Biochemist: The target is an alpha/beta hydrolase fold-3 domain-containing protein from Leotiomycetes.

Target sequence: MDPTLILYTPPPLDPAWLDHEKSANLLTPAPVLTSSSERQQLYASNCRKLNAELLSGRDKHLTEGIKIHDTGIETSPGSSGDPVYIPIRSYKPASPPSGPPEPVISPTIPGDEETGREGEEESDDGVPIVIYYHGGGLYVGDLDSEDLTCHRVCKELQCTVYSVDYRLMPEVTASTSLADAIAAFRAITTNRKASRLILMGSSSGGQLAAQVSQRFKTSRGHMRIHGVLLRGPVTCDATEDGVNLPPKFKECHTSMSEAFHTSLLSNAAVNSQNRTKEPMPLEVEDLTGMPRHWIQVSTNDLYYSDGACYAEALRCKGVDVKLDVVVGWPHTFWLKAPFLERAVKSERDMIEGLRWLLESEVEA

Starting minibinder: DEEFEKLFEKLIEKLRKQLEENLDEMFQILESGNRGRFVEKMYEWLGKDFEKLFKPGRWRRFRKELRKILKELR

Here is the predicted structure of the unmutated complex.
């Protein structure tokens, strides 16, 4: 691992972030919420409020020419044994302007004919597909929490985006959240013809994207994964004194993400952890044949080493990886303070990362 | 060496005392995911001797002790 990536102490926080902390009163103690449902609802409300503020001005262009459609996909049953359906939101460029307007008379209501035609191939030829897994520690977040990122990806790349509303703790376990992420991958990618496929996620959504990409790194009845984009990903469980951390990373994993997990569990009042029964991304030894990765890490993030070590693990197996190191900024700053110039730049860097992942060596 | 071991014991005692007195504040810092704020507190509580932990092996031991203390105080 490049020794310059091993940070015992991060650089100073950027002055723009320090100013934001003051103006947003982030140094004032937050009230303790006693209910996971209340935390989930408050997070969702705050995300929708922030989205509305951005859409009323700076970002109103992001929804123009984008068609949104929500549908349900079947996933593993819950404790009752009944079928469970989770929402998937698609973001597609609107049809080009046509001469005569045509009513939508051919497509059935979602879930009718499409779900009954499992053996048929659907083609989206030449249009890339992005599957998006939101962050939120596997205990908060929904289709709205990172909605504007999905709009930006769809608009800037003229691609189809599918955002996944996987089930959350404490109502389910982290393994169930992963099972939902897998079910969504299968529903979106099975019986589709050649199209470039990217998996994306931030924070715990980055964990899910990484785990799904590892599970499906070879094509077997589903689309081949062309690339993976991870922003501040969770990749390991360092709570057990390097037991869960591969030996070669014991001394270079320095950002203390285990302390964040301890705090998270205390505040969430849950008995489960972000750790799945399946291996965490960094615990998988055989990363040979993984697709290209673009990974963004922040030096002042408790998950800094998670992303940095995962990038190294991939490179050690011959995977082509670009690591974007954001100096002086905290965990998921672009979601928390989207108006700051560095957050705007971070969104542009993510789009350029997607362009790099979509490049074809033979098309030029 | 024996000199570092004495210092390490001193640093851990200081850390425990400060965490016992400031646990809620530390959990808010940790929940923010802001490593910079965490490190600022370490300098405030432990002083410059905190930097003597910035070596392989020493840092891992410090993380072990911090985890133990946080679990005990939880």
């Amino acid at each position: 691992m490049d020794p310059t990536l091993i940070l015992y102490t991060p650089p100073p926080l950027d002055p723009a972030w320090l100013d934001h902390e003051k103006s947003a009163n982030l140094l004032t103690p937050a009230p303790v919420l006693t209910s996971s449902s209340e935390r989930q609802q408050l997070y969702a409300s705050n995300c929708r409020k922030l989205n509305a503020e951005l859409l009323s001005g700076r970002d109103k262009h992001l929804t123009e020419g984008i068609k949104i459609h929500d549908t349900g996909i079947e996933t593993s049953p819950g404790s009752s044994g009944d079928p469970v359906y989770i929402p998937i939101r698609s973001y597609k460029p609107a049809s080009p302007p046509s001469g005569p307007p045509e009513p939508v008379i051919s497509p059935t209501i979602p879930g009718d004919e499409e779900t009954g035609r499992e053996g048929e191939e659907e083609s989206d030829d030449g249009v890339p597909i992005v599957i998006y897994y939101h962050g939120g520690g596997l205990y908060v977040g929904d289709l709205d929490s990172e909605d504007l990122t999905c709009h930006r990806v769809c608009k800037e790349l003229q691609c189809t985006v599918y955002s996944v509303d996987y089930r959350l703790m404490p109502e389910v376990t982290a393994s169930t959240s992963l099972a939902d992420a897998i079910a969504a991958f299968r529903a979106i990618t099975t019986n589709r013809k050649a199209s470039r496929l990217i998996l994306m996620g931030s924070s715990s959504g980055g964990q899910l994207a990484a785990q799904v990409s590892q599970r499906f790194k070879t094509s077997r009845g589903h689309m081949r994964i062309h690339g993976v984009l991870l922003r501040g990903p969770v990749t390991c469980d360092a709570t057990e004194d390097g037991v869960n951390l591969p030996p070669k990373f014991k001394e270079c994993h320095t950002s203390m993400s285990e302390a964040f997990h301890t705090s998270l569990l205390s505040n969430a009042a849950v008995n489960s952890q972000n750790r799945t029964k399946e291996p965490m991304p960094l615990e998988v030894e055989d990363l040979t044949g993984m697709p290209r990765h673009w990974i963004q890490v922040s030096t002042n993030d408790l998950y800094y080493s998670d992303g940095a070590c995962y990038a190294e693990a991939l490179r050690c197996k011959g995977v082509d990886v670009k690591l974007d190191v954001v100096v002086g900024w905290p965990h998921t700053f672009w979601l928390k303070a989207p108006f700051l110039e560095r957050a705007v730049k971070s969104e542009r860097d993510m789009i350029e990362g997607l362009r790099w992942l979509l490049e074809s060596e033979v098309e030029a | 060496d024996e000199e570092f071991e004495k210092l390490f014991e001193k640093l851990i005692e200081k850390l425990r005392k400060q965490l016992e007195e400031n646990l809620d504040e530390m959990f808010q810092i940790l929940e923010s995911g802001n490593r910079g704020r965490f490190v600022e507190k370490m300098y405030e509580w432990l002083g410059k001797d905190f930097e003597k932990l910035f070596k392989p092996g020493r840092w891992r031991r410090f993380r072990k002790e911090l985890r133990k203390i946080l679990k005990e105080l939880r």

Structural biologist: All structures here are predicted, and the binding outcomes are computed from them rather than measured.

Biochemist: The first candidate has Gly33→Ala and Asn34→Ile in a binder loop. Gly33 makes a backbone hydrogen bond with target Leu302, while Asn34 touches target Leu13 and Pro330 and hydrogen-bonds to Glu21. Which way does binding move?

Structural biologist: Predicted binding deteriorates sharply, with no reliable placement on the target. The loop may need glycine's flexibility, asparagine's hydrogen bond, or both. The starting design remains our template.

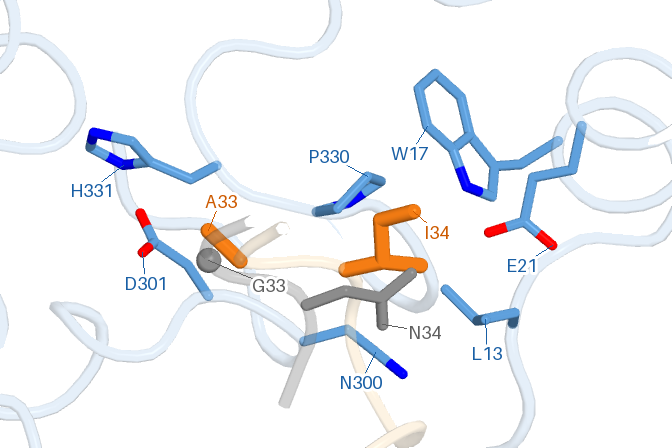
Gly33→Ala and Asn34→Ile overlaid on the template's pose near target Leu13, Glu21 and Pro330, with old side chains gray, new ones orange and target residues blue. Here and below, any dashes link polar atoms that lie close in one sampled model; the text goes by what most predictions agree on, which may be fewer bonds.

Biochemist: Next are Leu30→Ile in helix 1, against target Ala259, and Phe54→Ile in a loop, against target Tyr8 and Thr9. Is affinity enhanced?

Structural biologist: No, predicted affinity is diminished. Ile30 adds target Phe260, but Ile54 keeps only Tyr8, and some packing elsewhere disappears. Branching near the backbone may fit poorly at either site.

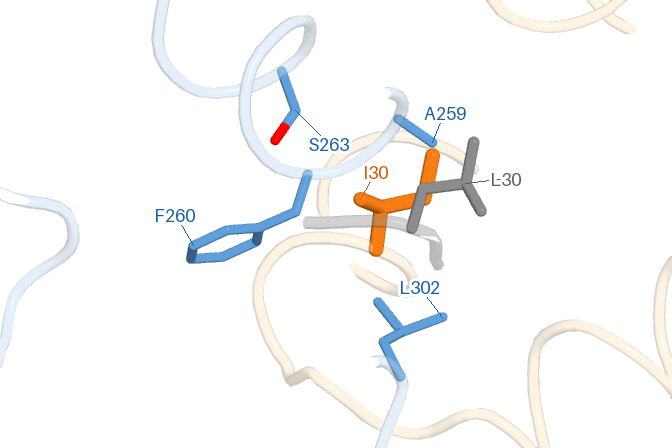
Leu30→Ile beside target Ala259, Phe260 and Ser263.

Biochemist: Arg35 in helix 2 hydrogen-bonds to the backbone of target Leu7 and Tyr8 and lies against Pro10, Ser255 and Asn300 through Leu302. Arg60 in helix 4 pairs with target Glu251. Would Arg35→Trp with Arg60→His hold more firmly?

Structural biologist: Yes, more firmly in the model, making this the template. Trp35 keeps a backbone hydrogen bond with target Asn300 and extends its packing to Thr9, Thr254 and Tyr304. His60 has no lasting contact. The broad indole plausibly fills the space between target loops better, though neither mutation appears alone.

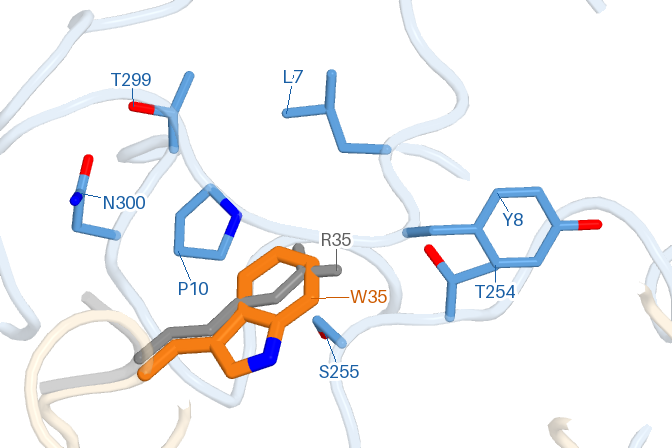
Arg35→Trp among target Leu7, Tyr8, Pro10, Thr254 and Asn300.

Biochemist: Arg37 in helix 2 and Lys64 in helix 4 form salt bridges with target Glu21 and Asp241, respectively. How does binding respond to Arg37→Lys with Lys64→Gly?

Structural biologist: It falls steeply in the prediction, leaving no dependable pose. Lysine may not reproduce arginine's reach, while glycine removes a charge and could loosen the helix.

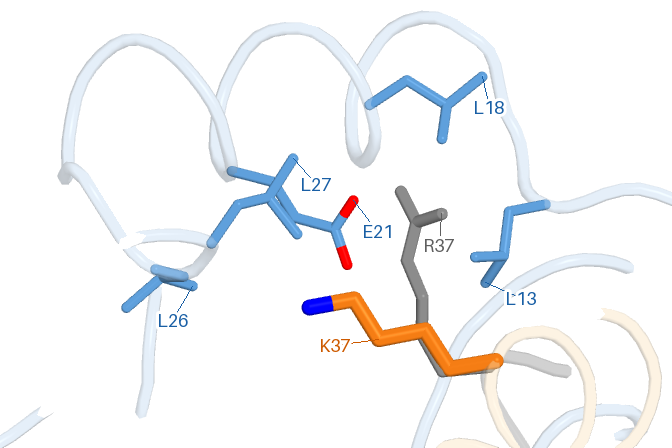
Arg37→Lys overlaid on the template's pose near target Glu21 and Leu27.

Biochemist: Now Gly36→Thr, Val39→His and Phe54→His. In helix 2, Gly36 grazes target Pro10 and Asn300, and Val39 rests on Thr9 and Pro10. Phe54 touches target Tyr8 and Thr9. Does affinity rise?

Structural biologist: Yes, computed affinity is enhanced, and all three join the template. Thr36 meets target Leu13 and hydrogen-bonds to Asn300. His39 keeps valine's contacts and hydrogen-bonds to Thr9, while His54 retains only Tyr8. The added polar bonds may explain it, but the credit is shared.

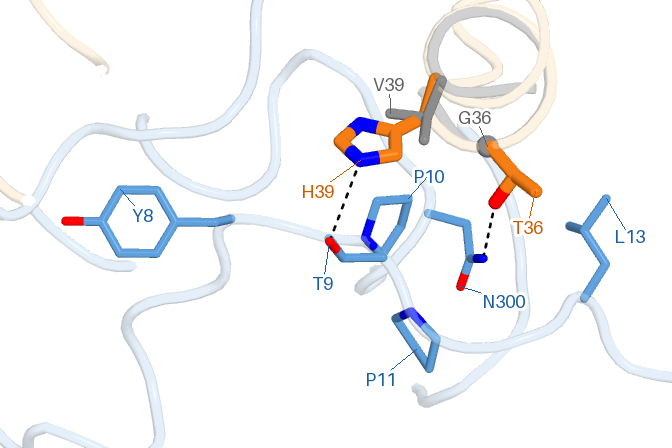
Gly36→Thr and Val39→His beside target Thr9, Pro10, Leu13 and Asn300.

Biochemist: Asp24 in helix 1 has no regular partner. Arg37 contacts target Glu21 and Leu27, and Arg67 in helix 4 contacts target Glu240 and Glu258. Would Asp24→Ser, Arg37→Met and Arg67→Lys tighten the hold?

Structural biologist: No, the predicted hold is far weaker, with no trustworthy pose. Methionine cannot form the salt bridge to target Glu21. Both Arg37 replacements fare badly, which is suggestive, but both come with other mutations.

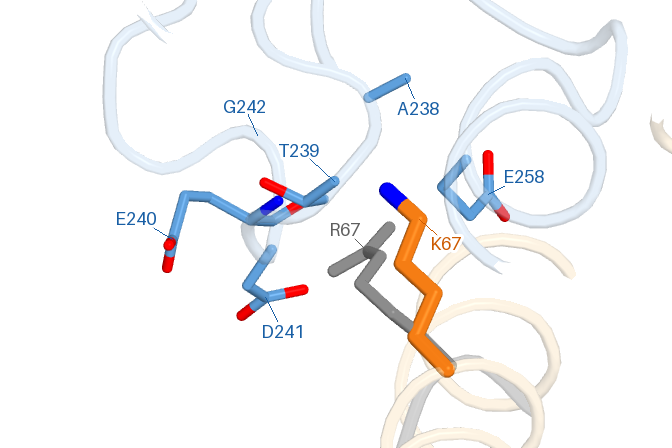
Arg67→Lys overlaid on the template's pose near target Glu240 and Glu258.

Biochemist: Consider Thr36→Glu, Gly57→Lys and Arg63→Phe. Thr36 bonds to target Asn300, and the backbone of loop residue Gly57 to target Glu251. Arg63, in helix 4, hydrogen-bonds to target His253 and Ser255 and pairs with Glu258. Up or down?

Structural biologist: Far down in the prediction, and the pose is uncertain. Phenylalanine cannot supply arginine's polar bonds, and either larger side chain at 36 or 57 could crowd its site.

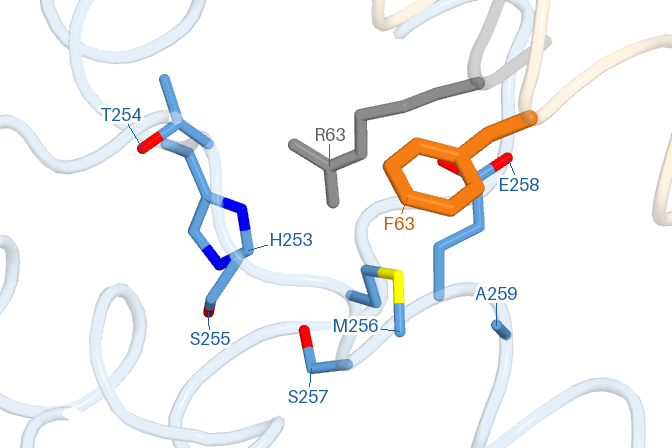
Arg63→Phe beside target His253, Ser255 and Glu258.

Biochemist: In helix 1, Glu31 pairs with target Arg39 and hydrogen-bonds to Asn267, while Ser32's backbone bonds to target Lys336. Do Glu31→Gly and Ser32→Ala enhance affinity?

Structural biologist: No, it is predicted to be greatly diminished, without a credible pose. Glycine forfeits the side-chain bonds and may fray the helix end.

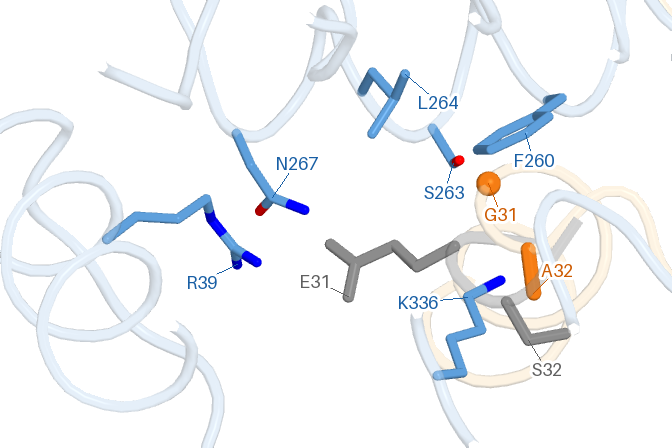
Glu31→Gly and Ser32→Ala overlaid on the template's pose near target Arg39, Asn267 and Lys336.

Biochemist: Thr36 contacts target Leu13 and Asn300, and Leu66 in helix 4 only brushes target Met256. Would Thr36→Val with Leu66→Phe grip more firmly?

Structural biologist: No, less firmly, by prediction. Val36 touches target Pro10, Leu13 and Asn300, and Phe66 lies against Met256 and Ala259. Valine resembles threonine but lacks its hydroxyl, so the lost hydrogen bond may outweigh the added packing.

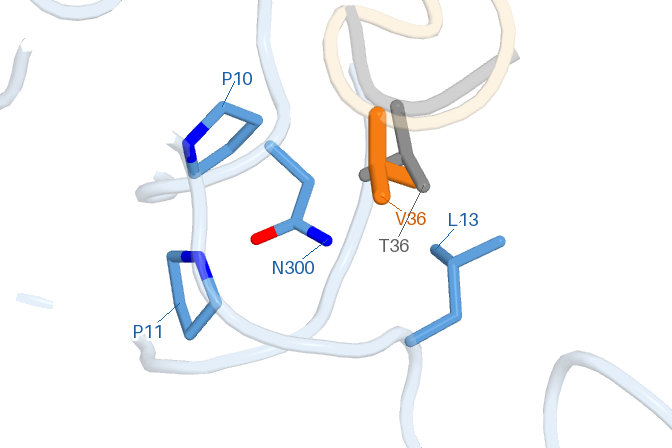
Thr36→Val beside target Pro10, Leu13 and Asn300.

Biochemist: Leu30 sits on target Ala259 and Ser263, and His39 on target Thr9 and Pro10. Where do Leu30→Glu and His39→Trp take binding?

Structural biologist: Predicted binding deteriorates severely, and no convincing pose emerges. Glutamate may bury a charge against an uncharged patch, or tryptophan may be too bulky.

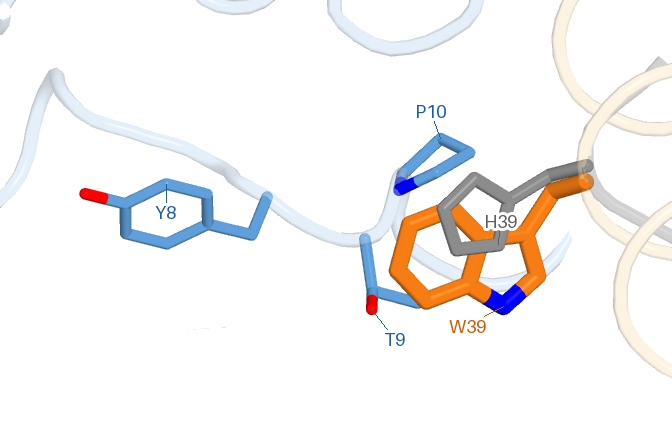
His39→Trp overlaid on the template's pose near target Tyr8, Thr9 and Pro10.

Biochemist: Loop residue Lys55 skims target Tyr8, and Arg63 bonds to target His253, Ser255 and Glu258. Is affinity higher with Lys55→Thr and Arg63→Lys?

Structural biologist: No, it is comparable in the model, so the template stays. Thr55 remains peripheral. Lys63 loses target His253 but keeps the Ser255 hydrogen bond and Glu258 salt bridge, suggesting that a long, positive side chain suffices.

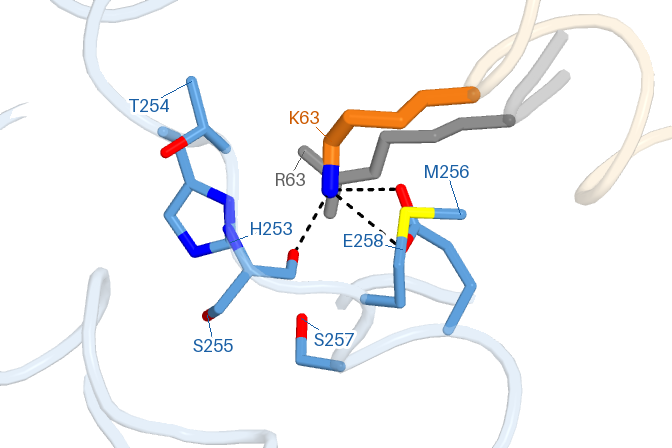
Arg63→Lys beside target His253, Ser255 and Glu258.

Biochemist: What about Leu30→Met, Asn34→Phe and Arg67→Leu? Leu30 touches target Ala259 and Ser263, Asn34 touches Pro330, and Arg67 lies along Glu258 and bonds to Glu240's backbone. Is the hold firmer?

Structural biologist: No, the modelled hold is weaker. Met30 keeps the same partners and Phe34 adds target Trp17, but Leu67 retains only Glu258. A hydrophobic residue probably suits that acidic patch poorly, though it isn't isolated here.

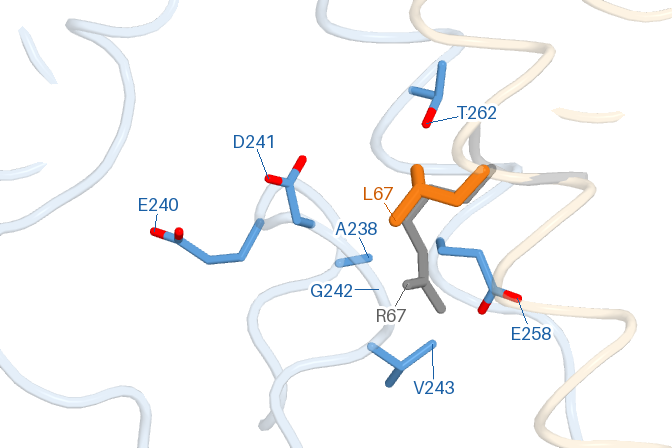
Arg67→Leu near target Glu240, Asp241 and Glu258.

Biochemist: Glu31 bonds to target Arg39 and Asn267, and the binder's His39 to target Thr9. Which direction for Glu31→Ile with His39→Asp?

Structural biologist: No clear change is predicted, and neither is kept. Ile31 rests against target Asn267, while Asp39 preserves the Thr9 hydrogen bond. Glu31's salt bridge therefore looks dispensable, at least in this combination.

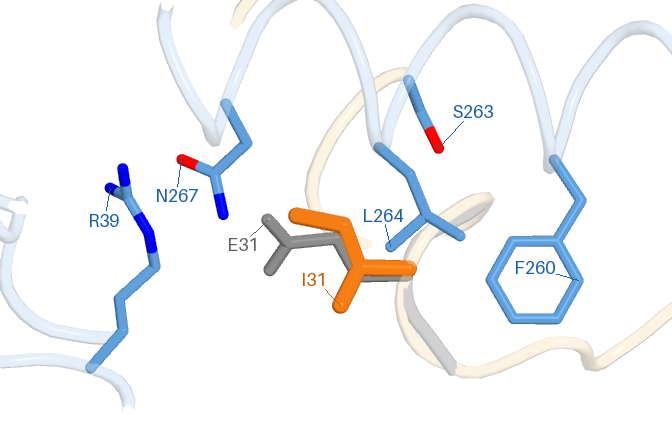
Glu31→Ile near target Arg39 and Asn267.

Biochemist: In helix 4, Arg63 spans target His253 to Glu258, and Leu70 covers target Ala259 and Thr262. Do Arg63→Gly and Leu70→Gln raise affinity?

Structural biologist: No, computed affinity is diminished. Gly63 scarcely reaches target Met256, and Gln70 only grazes Thr262. Losing both polar bonds and packing probably loosens this helix's hold.

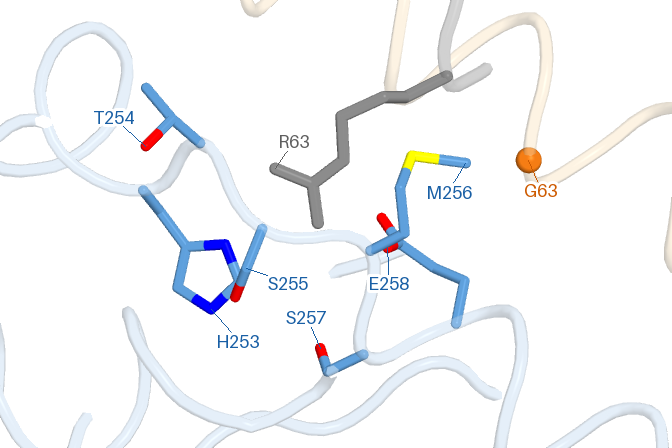
Arg63→Gly near target His253, Met256 and Glu258.

Biochemist: Glu31 pairs with target Arg39, Phe38 in helix 2 lies on target Met256, and Lys64 pairs with target Asp241. Would Glu31→Arg, Phe38→Glu and Lys64→Leu bind more firmly?

Structural biologist: No, far less firmly in the prediction, with no settled pose. Arg31 could repel target Arg39, and Glu38 would put a charge against hydrophobic Met256.

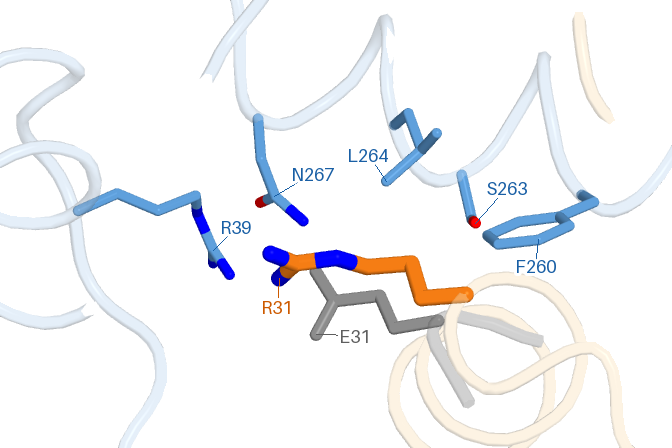
Glu31→Arg overlaid on the template's pose near target Arg39 and Asn267.

Biochemist: With Arg63 bonded to target His253, Ser255 and Glu258, and Leu66 just reaching target Met256, how do Arg63→Ile and Leu66→Met shift binding?

Structural biologist: Predicted binding deteriorates. Ile63 touches target Glu258 and Ala259 without polar bonds, and Met66 finds no stable partner. This again points to a preference for positive charge at 63.

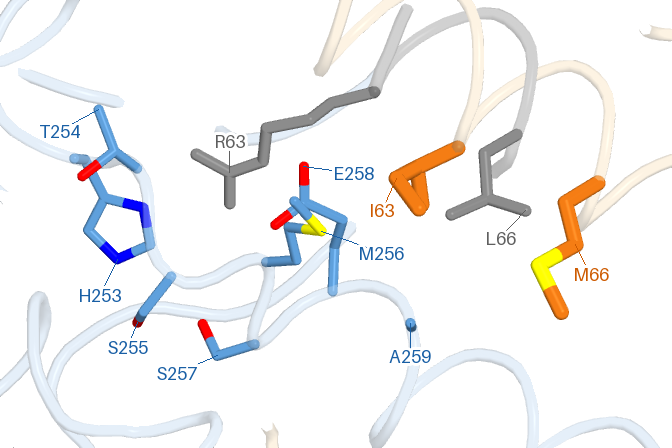
Arg63→Ile and Leu66→Met near target Met256, Glu258 and Ala259.

Biochemist: Lys64 pairs with target Asp241, and Arg67 contacts target Glu240 and Glu258. Is affinity enhanced by Lys64→Phe with Arg67→Asn?

Structural biologist: No, predicted affinity is comparable, so the template stands. Phe64 leans on target Asp241, while Asn67 hydrogen-bonds to Thr262 and Thr239's backbone. These new bonds may offset the lost charges.

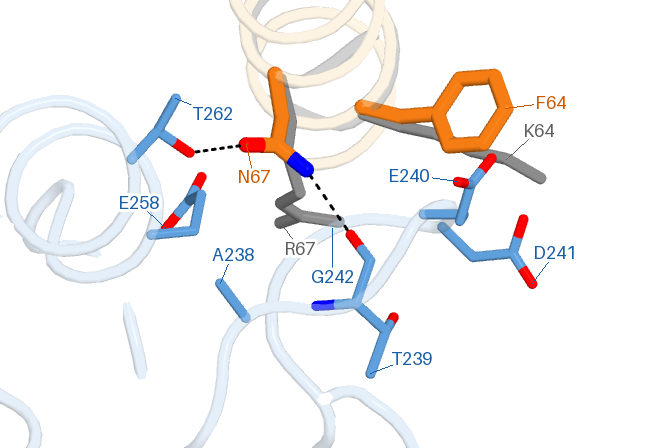
Lys64→Phe and Arg67→Asn near target Thr239, Asp241 and Thr262.

Biochemist: Which design comes out best overall?

Structural biologist: The one carrying Arg35→Trp, Gly36→Thr, Val39→His, Phe54→His and Arg60→His. It is predicted to bind far better than the start, through a confidently modelled interface.

Final sequence: DEEFEKLFEKLIEKLRKQLEENLDEMFQILESGNWTRFHEKMYEWLGKDFEKLHKPGRWHRFRKELRKILKELR

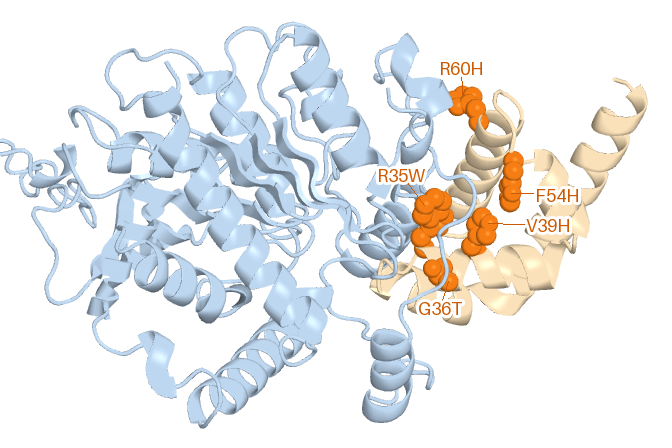
The final complex, with the target pale blue, the binder pale orange and side chains that differ from the start as orange spheres.

Biochemist: So what does this target want from a binder?

Structural biologist: The predictions favor a large aromatic at binder position 35, between the target loops bearing Tyr8, Thr254 and Asn300. Beside it, they favor a small hydrogen-bonding residue at 36 for target Asn300, a modest polar one at 39 for target Thr9, and arginine or lysine at 63 for target Ser255 and Glu258.

They also support keeping the binder's Gly33–Asn34 loop, Arg37 opposite target Glu21, and hydrophobic packing from Leu30, Phe38 and Leu70. The charges at 31, 60, 64 and 67 look replaceable, though 67 may still need to hydrogen-bond.

Candidates fare worse in the models when they put acids at 30 or 38, glycine in place of helical contact residues, or an uncharged residue at 63. Because the mutations always come in groups, each single-position preference remains an inference.